Client: The target is a contactin-5-like protein from the catshark Scyliorhinus torazame, possibly a single domain of it.

Target sequence: MCQISNHALTPILPHRVSVSQDGTLRITNVTHRDTGHYTCRAENIFGTSASSGNVYVKDVTEVELTPADLELTVGESAVLTCRSRHDRTLHAHFLWSFDGQPINFQREGGHFEKMRAQVSSADVMIRNIQLQHSGRYGCRVRTAVDSSSGTAVVLVRGPPGAPGVVIVEEMSSHTATLSWSPSQDHQSPVTRYNLQARSPYTLGWQSVTTG

The starting minibinder has 77 residues: SPINVSLEYDPEKGIIRANADGTIYTFKNVDGVWVPEDEDDYDVFLEVDPDGTAIFTIVVEEDGKEQYPGHVFKLKN

Predicted complex (target, then binder):
């Protein structure tokens, strides 16, 4: 039989406490009022023995990574802020990831910089962002008792890729037919193509619009 | 399966060393909180209560779920 000794005035609800056949004490839905001294006594026909210990209930860790959604243009910089609410008596580690992989700040220091962390927050600077930095960023906060995560999605947009090589498909005395392959859209649809031409008989580039 | 853990307090240096199956983790006290000397040791924690009871935790993953087993010690001066 396990006897519970608690200096708090709030009683532990009986349905939350059970003892298994191997003597394991289980408490579900714990609150800070369950913090206390716990004694378990075993009896047989020869006598009794007891064992005791303390339980300290800690706050649940909560995490928010902001901004949760971010759109940037190639070359811009941004800061992601990871905020935690965790038990004040516990040390917290902040772990950063990109697309599920831990960020190696030593190798990636050209674009990712871990700013000085505070007790309940940490920042990551993303400098001179490039298209390959689009993705899902994660911040996991871990204490001695639990962990929790926040995520952010970063979308990086850039100018379209170059159109393919211009090919002369047909030529006659009065017409020429040209073609080119479409540009890569780099997360933003190409909205139009402008054609410009130069000849040895004119100065500079002349606009040729196919409207 | 249980791992063998021992703690050694070095009061002259103000550190505590945890030996977990041959791996040494060094902790320093920062404003009353024991933190790993190596900032990359994300999986280890040391808590010391006012009565001298210490709990060393090393996070392990079993069946895709993190476990937080605590190893309890009584520190001597």
């Amino acid at each position: 039989m396990c006897q519970i000794s608690n200096h708090a005035l709030t009683p532990i609800l009986p349905h939350r406490v059970s003892v298994s056949q191997d003597g394991t004490l289980r408490i579900t839905n714990v609150t800070h009022r369950d913090t206390g001294h716990y004694t378990c006594r075993a009896e047989n026909i020869f006598g009794t023995s007891a064992s005791s210990g303390n339980v300290y209930v800690k706050d649940v860790t909560e995490v928010e990574l902001t901004p949760a959604d971010l759109e940037l243009t190639v070359g811009e910089s941004a800061v992601l802020t990871c905020r935690s609410r965790h038990d004040r008596t516990l040390h917290a580690h902040f772990l950063w990831s990109f697309d599920g992989q831990p960020i190696n700040f030593q190798r990636e220091g050209g674009h990712f910089e871990k700013m000085r962390a505070q007790v309940s927050s940490a920042d990551v600077m993303i400098r001179n962002i490039q298209l390959q930095h689009s993705g899902r960023y994660g911040c996991r906060v871990r204490t001695a008792v639990d962990s929790s995560s926040g995520t952010a999605v970063v979308l990086v947009r850039g100018p379209p890729g170059a159109p393919g090589v211009v090919i002369v498909e047909e030529m006659s005395s009065h017409t020429a037919t040209l073609s080119w392959s479409p540009s890569q859209d780099h997360q933003s649809p190409v909205t139009r193509y402008n054609l410009q031409a130069r000849s040895p008989y004119t100065l500079g580039w002349q606009s040729v619009t196919t409207g | 399966s249980p791992i063998n853990v021992s703690l050694e307090y070095d009061p002259e240096k103000g550190i505590i060393r945890a030996n977990a199956d041959g791996t040494i983790y060094t902790f320093k006290n920062v404003d009353g909180v024991w933190v790993p000397e190596d900032e990359d040791d994300y999986d280890v924690f040391l808590e010391v209560d006012p009565d001298g009871t210490a709990i060393f935790t090393i996070v392990v993953e079993e069946d895709g779920k993190e476990q937080y087993p605590g190893h309890v010690f009584k520190l001597k001066n």

Where does it sit?

Consultant: Against the target's strand residues H93, L95, R142 and S147, and the loops at L90–H91 and T143–D146. All structures and binding changes here are computed predictions, not measurements.

Client: What does the binder substitution F45→Q do? F45, on strand 5, lies against target H93, R142, T143 and A144.

Consultant: The design ranks far worse, with no reliable bound structure. Polar glutamine probably cannot replace the ring's broad, nonpolar surface.

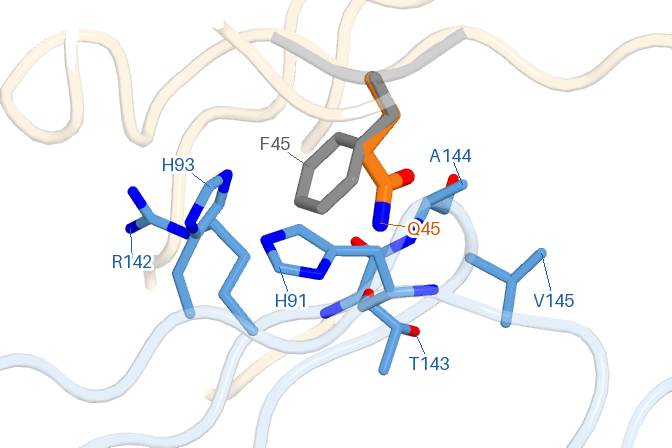
F45→Q overlaid on the earlier pose near H93, R142 and A144, with the old side chain gray, the new orange and target residues blue. Throughout, dashed lines are the polar contacts of just the one model drawn; some don't hold up in repeat predictions, and the text doesn't count them.

Client: And Y42→I? This binder loop tyrosine rests on target H93 and L95.

Consultant: It is predicted to be harmless, though no improvement. Isoleucine touches the same residues, suggesting tyrosine's ring is dispensable. Elsewhere, binder P50 meets target Y56 and binder D51 hydrogen-bonds to target N54. We keep the starting design.

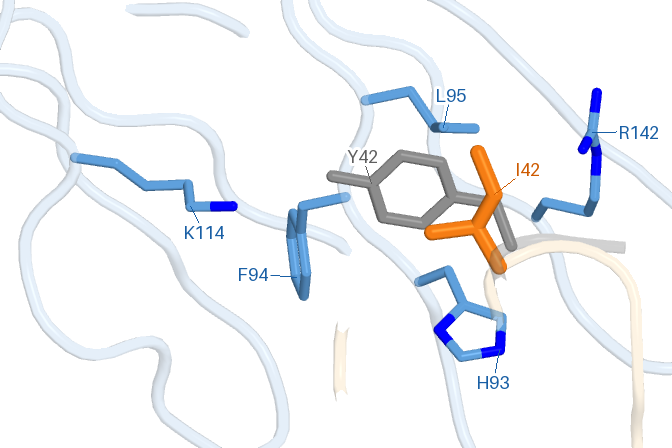
Y42→I beside target H93, L95 and R142.

Client: What about D41→T with F45→R? Binder loop residue D41 makes a backbone hydrogen bond to target H93.

Consultant: Predicted affinity decreases sharply, and the placement becomes uncertain. Arginine near target R142 may be repelled, but neither substitution is isolated.

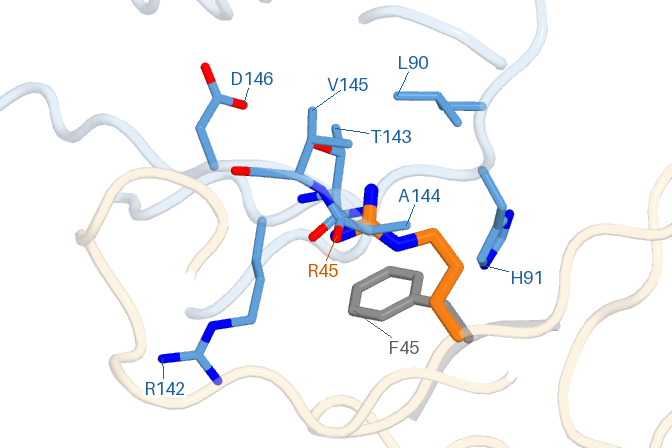
F45→R overlaid on the earlier pose near target H91, R142 and A144.

Client: Suppose the ring against target H93 and R142 becomes leucine, F45→L?

Consultant: That ranks far worse, without a trustworthy pose. Hydrophobicity alone seems insufficient; phenylalanine's size and flatness probably matter.

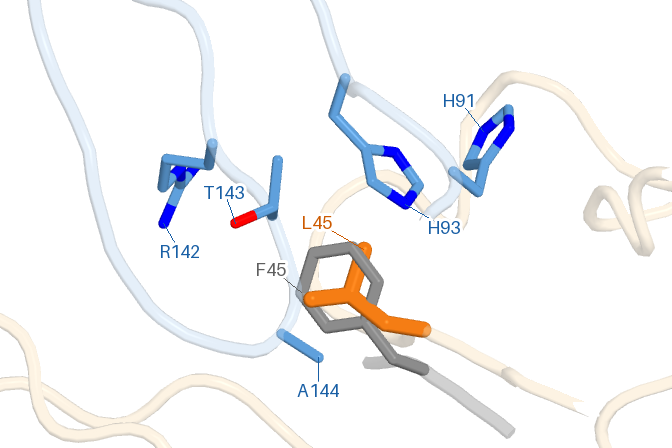
F45→L beside target H93, R142 and A144.

Client: Binder E66, on strand 8, forms a salt bridge with target R142 and a hydrogen bond to target S147. How does E66→I fare?

Consultant: It is expected to reduce affinity greatly. No dependable complex emerges, plausibly because isoleucine's side chain can make neither interaction.

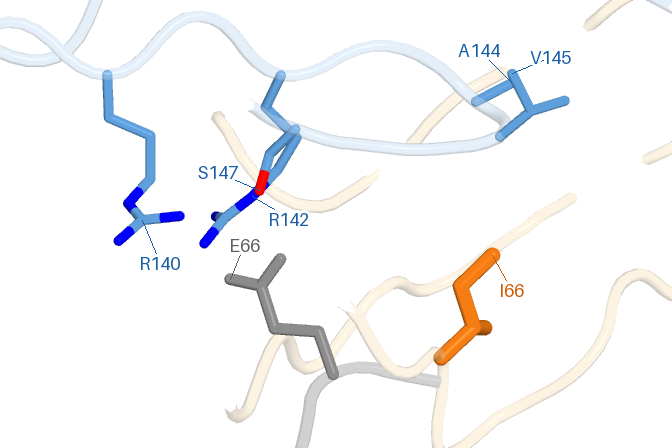
E66→I overlaid on the earlier pose near target R140, R142 and S147.

Client: And F45→K, replacing the ring beside target H93 and R142–A144?

Consultant: It is predicted to be very harmful, leaving the binding mode unresolved. Lysine lacks the flat face and would likely bring positive charge near target R142.

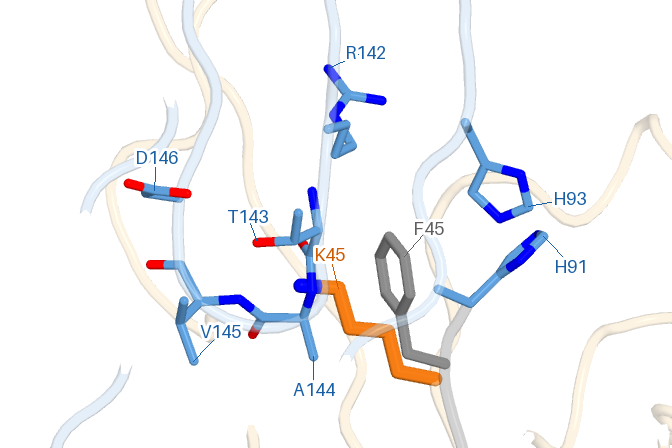
F45→K overlaid on the earlier pose near target H93, R142 and A144.

Client: What if E66→N puts an amide in place of the partner of target R142 and S147?

Consultant: The design ranks worse, and its pose is doubtful. Asparagine can hydrogen-bond but is shorter and neutral, so glutamate's reach and charge appear to count.

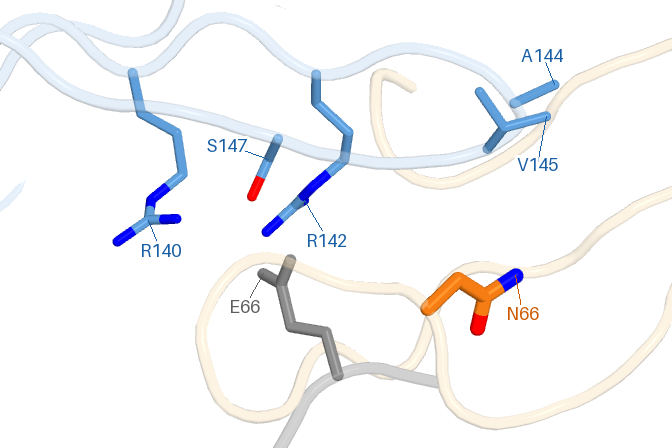
E66→N overlaid on the earlier pose near target R140, R142 and S147.

Client: How about Y42→Q with E66→W, changing the contacts to target H93 and L95, and to R142 and S147?

Consultant: Predicted affinity decreases steeply, with no credible docking. Losing the salt bridge could suffice, so glutamine's effect is unknown.

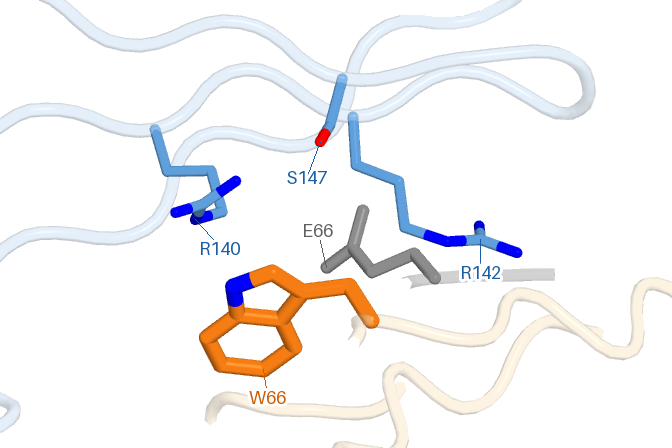
E66→W beside target R140, R142 and S147.

Client: Binder loop residue D43 only grazes target R142, E66's partner. What of D43→E with E66→I?

Consultant: The pair is predicted to be harmful, and the pose is unreliable. A longer acid at 43 apparently cannot fully replace the one at 66.

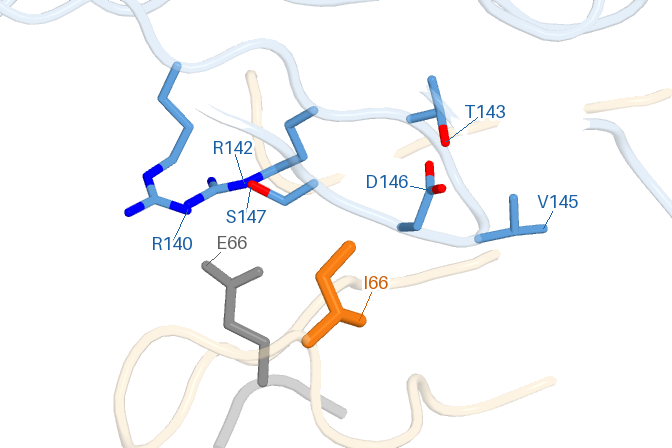
E66→I beside target R140, R142 and S147.

Client: And F45→H with T57→Q? Binder T57, on strand 6, just brushes target A144, which F45 also contacts.

Consultant: Together they rank far worse and give no convincing complex. Histidine's ring may be too small and polar, although T57→Q could contribute.

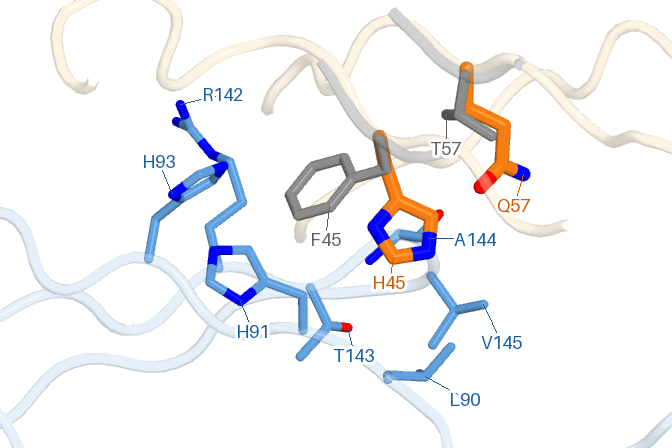
F45→H and T57→Q overlaid on the earlier pose near target H93, R142 and A144.

Client: What happens with Y68→L? This binder loop residue covers target A144, V145 and D146, and hydrogen-bonds to the backbone of D146 and S147.

Consultant: Predicted affinity is about unchanged. Leucine retains only target V145, and binder E66 loses its bond to target S147. New packing may compensate: binder V33 on target T89 and L90, and binder P36 on target H91. The starting design remains the best design so far.

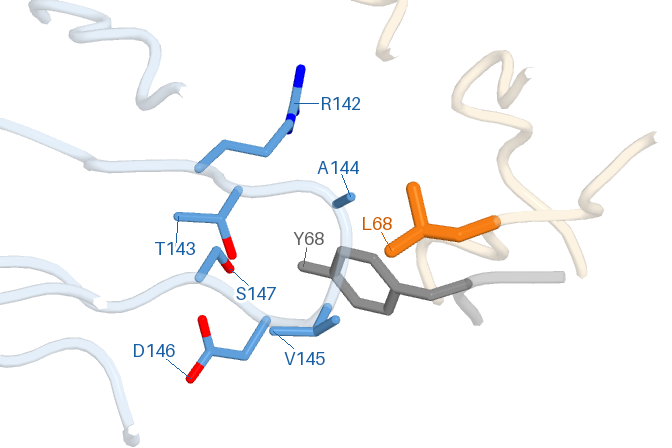
Y68→L beside target A144, V145 and D146.

Client: Consider Y42→F, at target H93 and L95, with E66→K, at target R142 and S147.

Consultant: They are expected to reduce affinity substantially, and the binder's position is unclear. Reversing the charge facing target R142 seems a likelier cause than removing a hydroxyl.

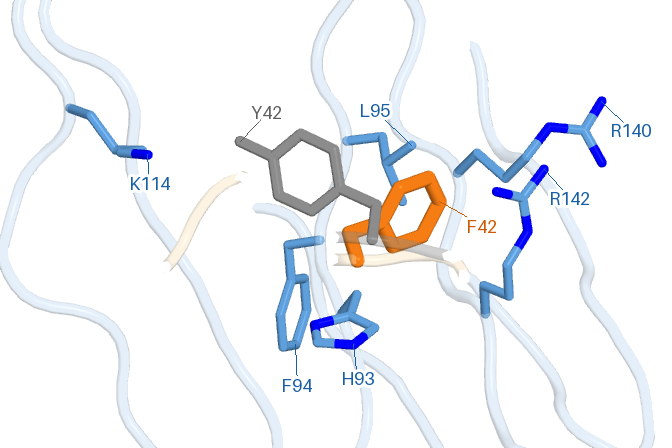
Y42→F overlaid on the earlier pose near target H93, L95 and R142.

Client: What about D49→H? Binder D49, on strand 5, makes only glancing contact with target Y56.

Consultant: Predicted affinity increases greatly, making this the best design so far. Histidine packs against target Y56, whose aromatic ring probably suits another ring better than a carboxylate. Binder D51 now hydrogen-bonds to target N54 and Y56, and binder T53 to Y56, while binder V44 loses its backbone bond to target H93.

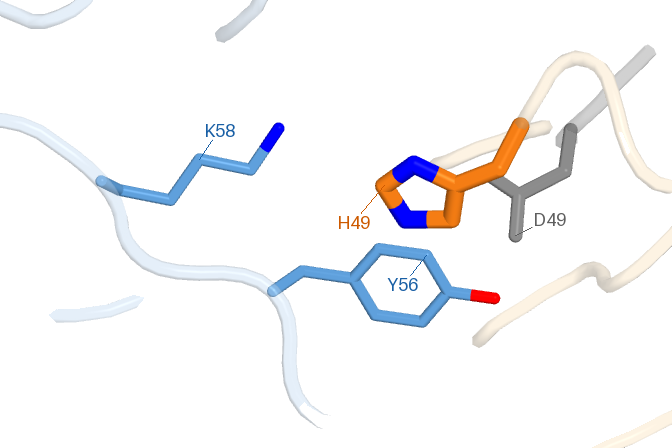
D49→H beside target Y56 and K58.

Client: Keeping H49, what do V33→L and F45→L do? Binder V33, on strand 4, touches target H91, and F45 still meets target H93 and R142–A144.

Consultant: The design ranks far worse than the best design so far. Yet L45 touches the same target residues, and L33 adds T89 and L90. Binder V44 regains its bond to target H93, and binder E47 pairs with target K58 but leaves A144. Binder D41 and T53 lose their hydrogen bonds to target H93 and Y56, respectively. These mixed changes hardly explain the drop, but F45→L was harmful alone, making it the likelier cause.

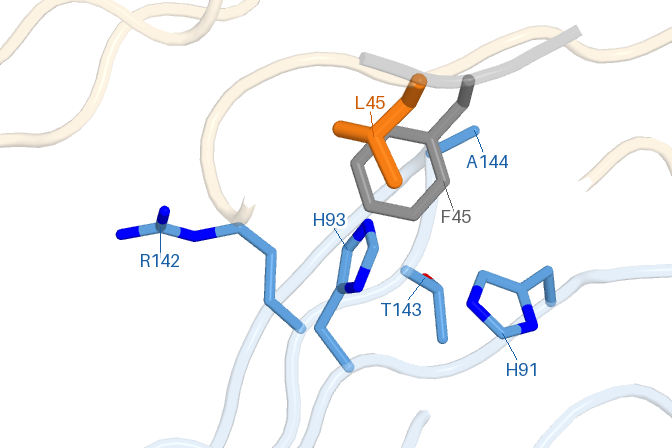
F45→L beside target H93, R142 and A144.

Client: Again from the H49 design, what of Y42→V with Y68→F? Those tyrosines contact target H93 and L95, and target A144–S147, respectively.

Consultant: The pair ranks better and is carried forward. V42 keeps its packing and adds a backbone hydrogen bond to target R142, perhaps because a smaller side chain lets the loop approach. F68 still covers target A144–D146, without the hydroxyl's hydrogen bonds. Neither substitution can take sole credit.

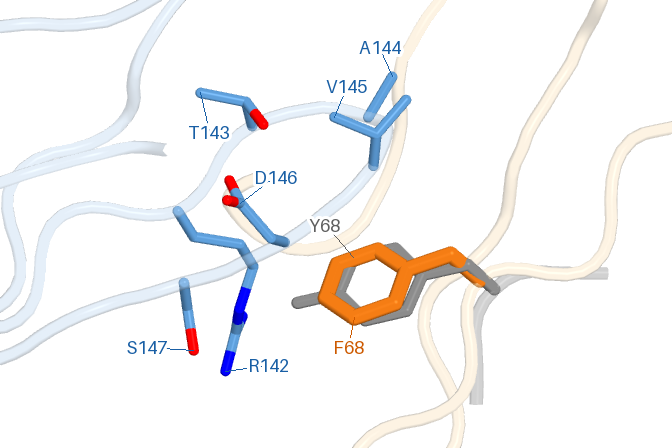
Y68→F beside target A144, V145 and D146.

Client: Which design is best overall?

Consultant: The one combining Y42→V, D49→H and Y68→F. It ranks far better than the start, with a confidently predicted interface.

Final sequence: SPINVSLEYDPEKGIIRANADGTIYTFKNVDGVWVPEDEDDVDVFLEVHPDGTAIFTIVVEEDGKEQFPGHVFKLKN

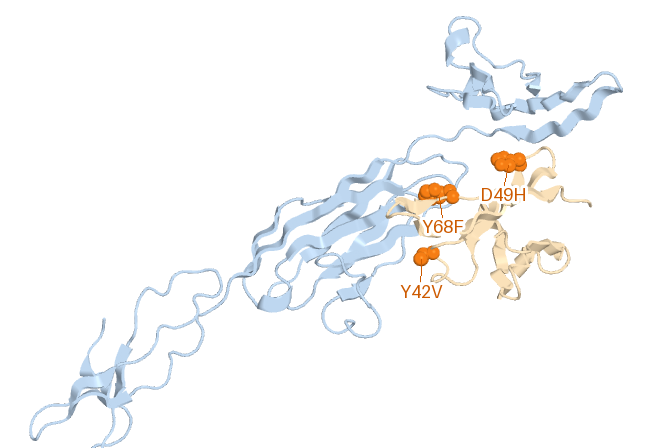
The final complex, target pale blue and binder pale orange, with side chains that differ from the start as orange spheres.

Client: So what does this target want from a binder?

Consultant: The predictions favor phenylalanine at binder position 45, against target H93 and R142–A144, and glutamate at 66, which in the final design bridges target R140 and R142 and hydrogen-bonds to S147. They favor histidine at 49 against target Y56, with binder D51 hydrogen-bonding nearby.

Positions 42 and 68 are more tolerant. Nonpolar side chains suit target H93 and L95, and the loop around V145, with valine and phenylalanine the best-ranked pairing. Around them, binder V33, V35 and P36 cover target H91 and H93, the backbone at binder 41 and 44 bonds to target H93, and binder E39 and E47 pair with target R116 and K58.

Avoid aliphatic, polar or positive replacements for F45, and neutral or positive ones for E66: every design containing one ranks worse.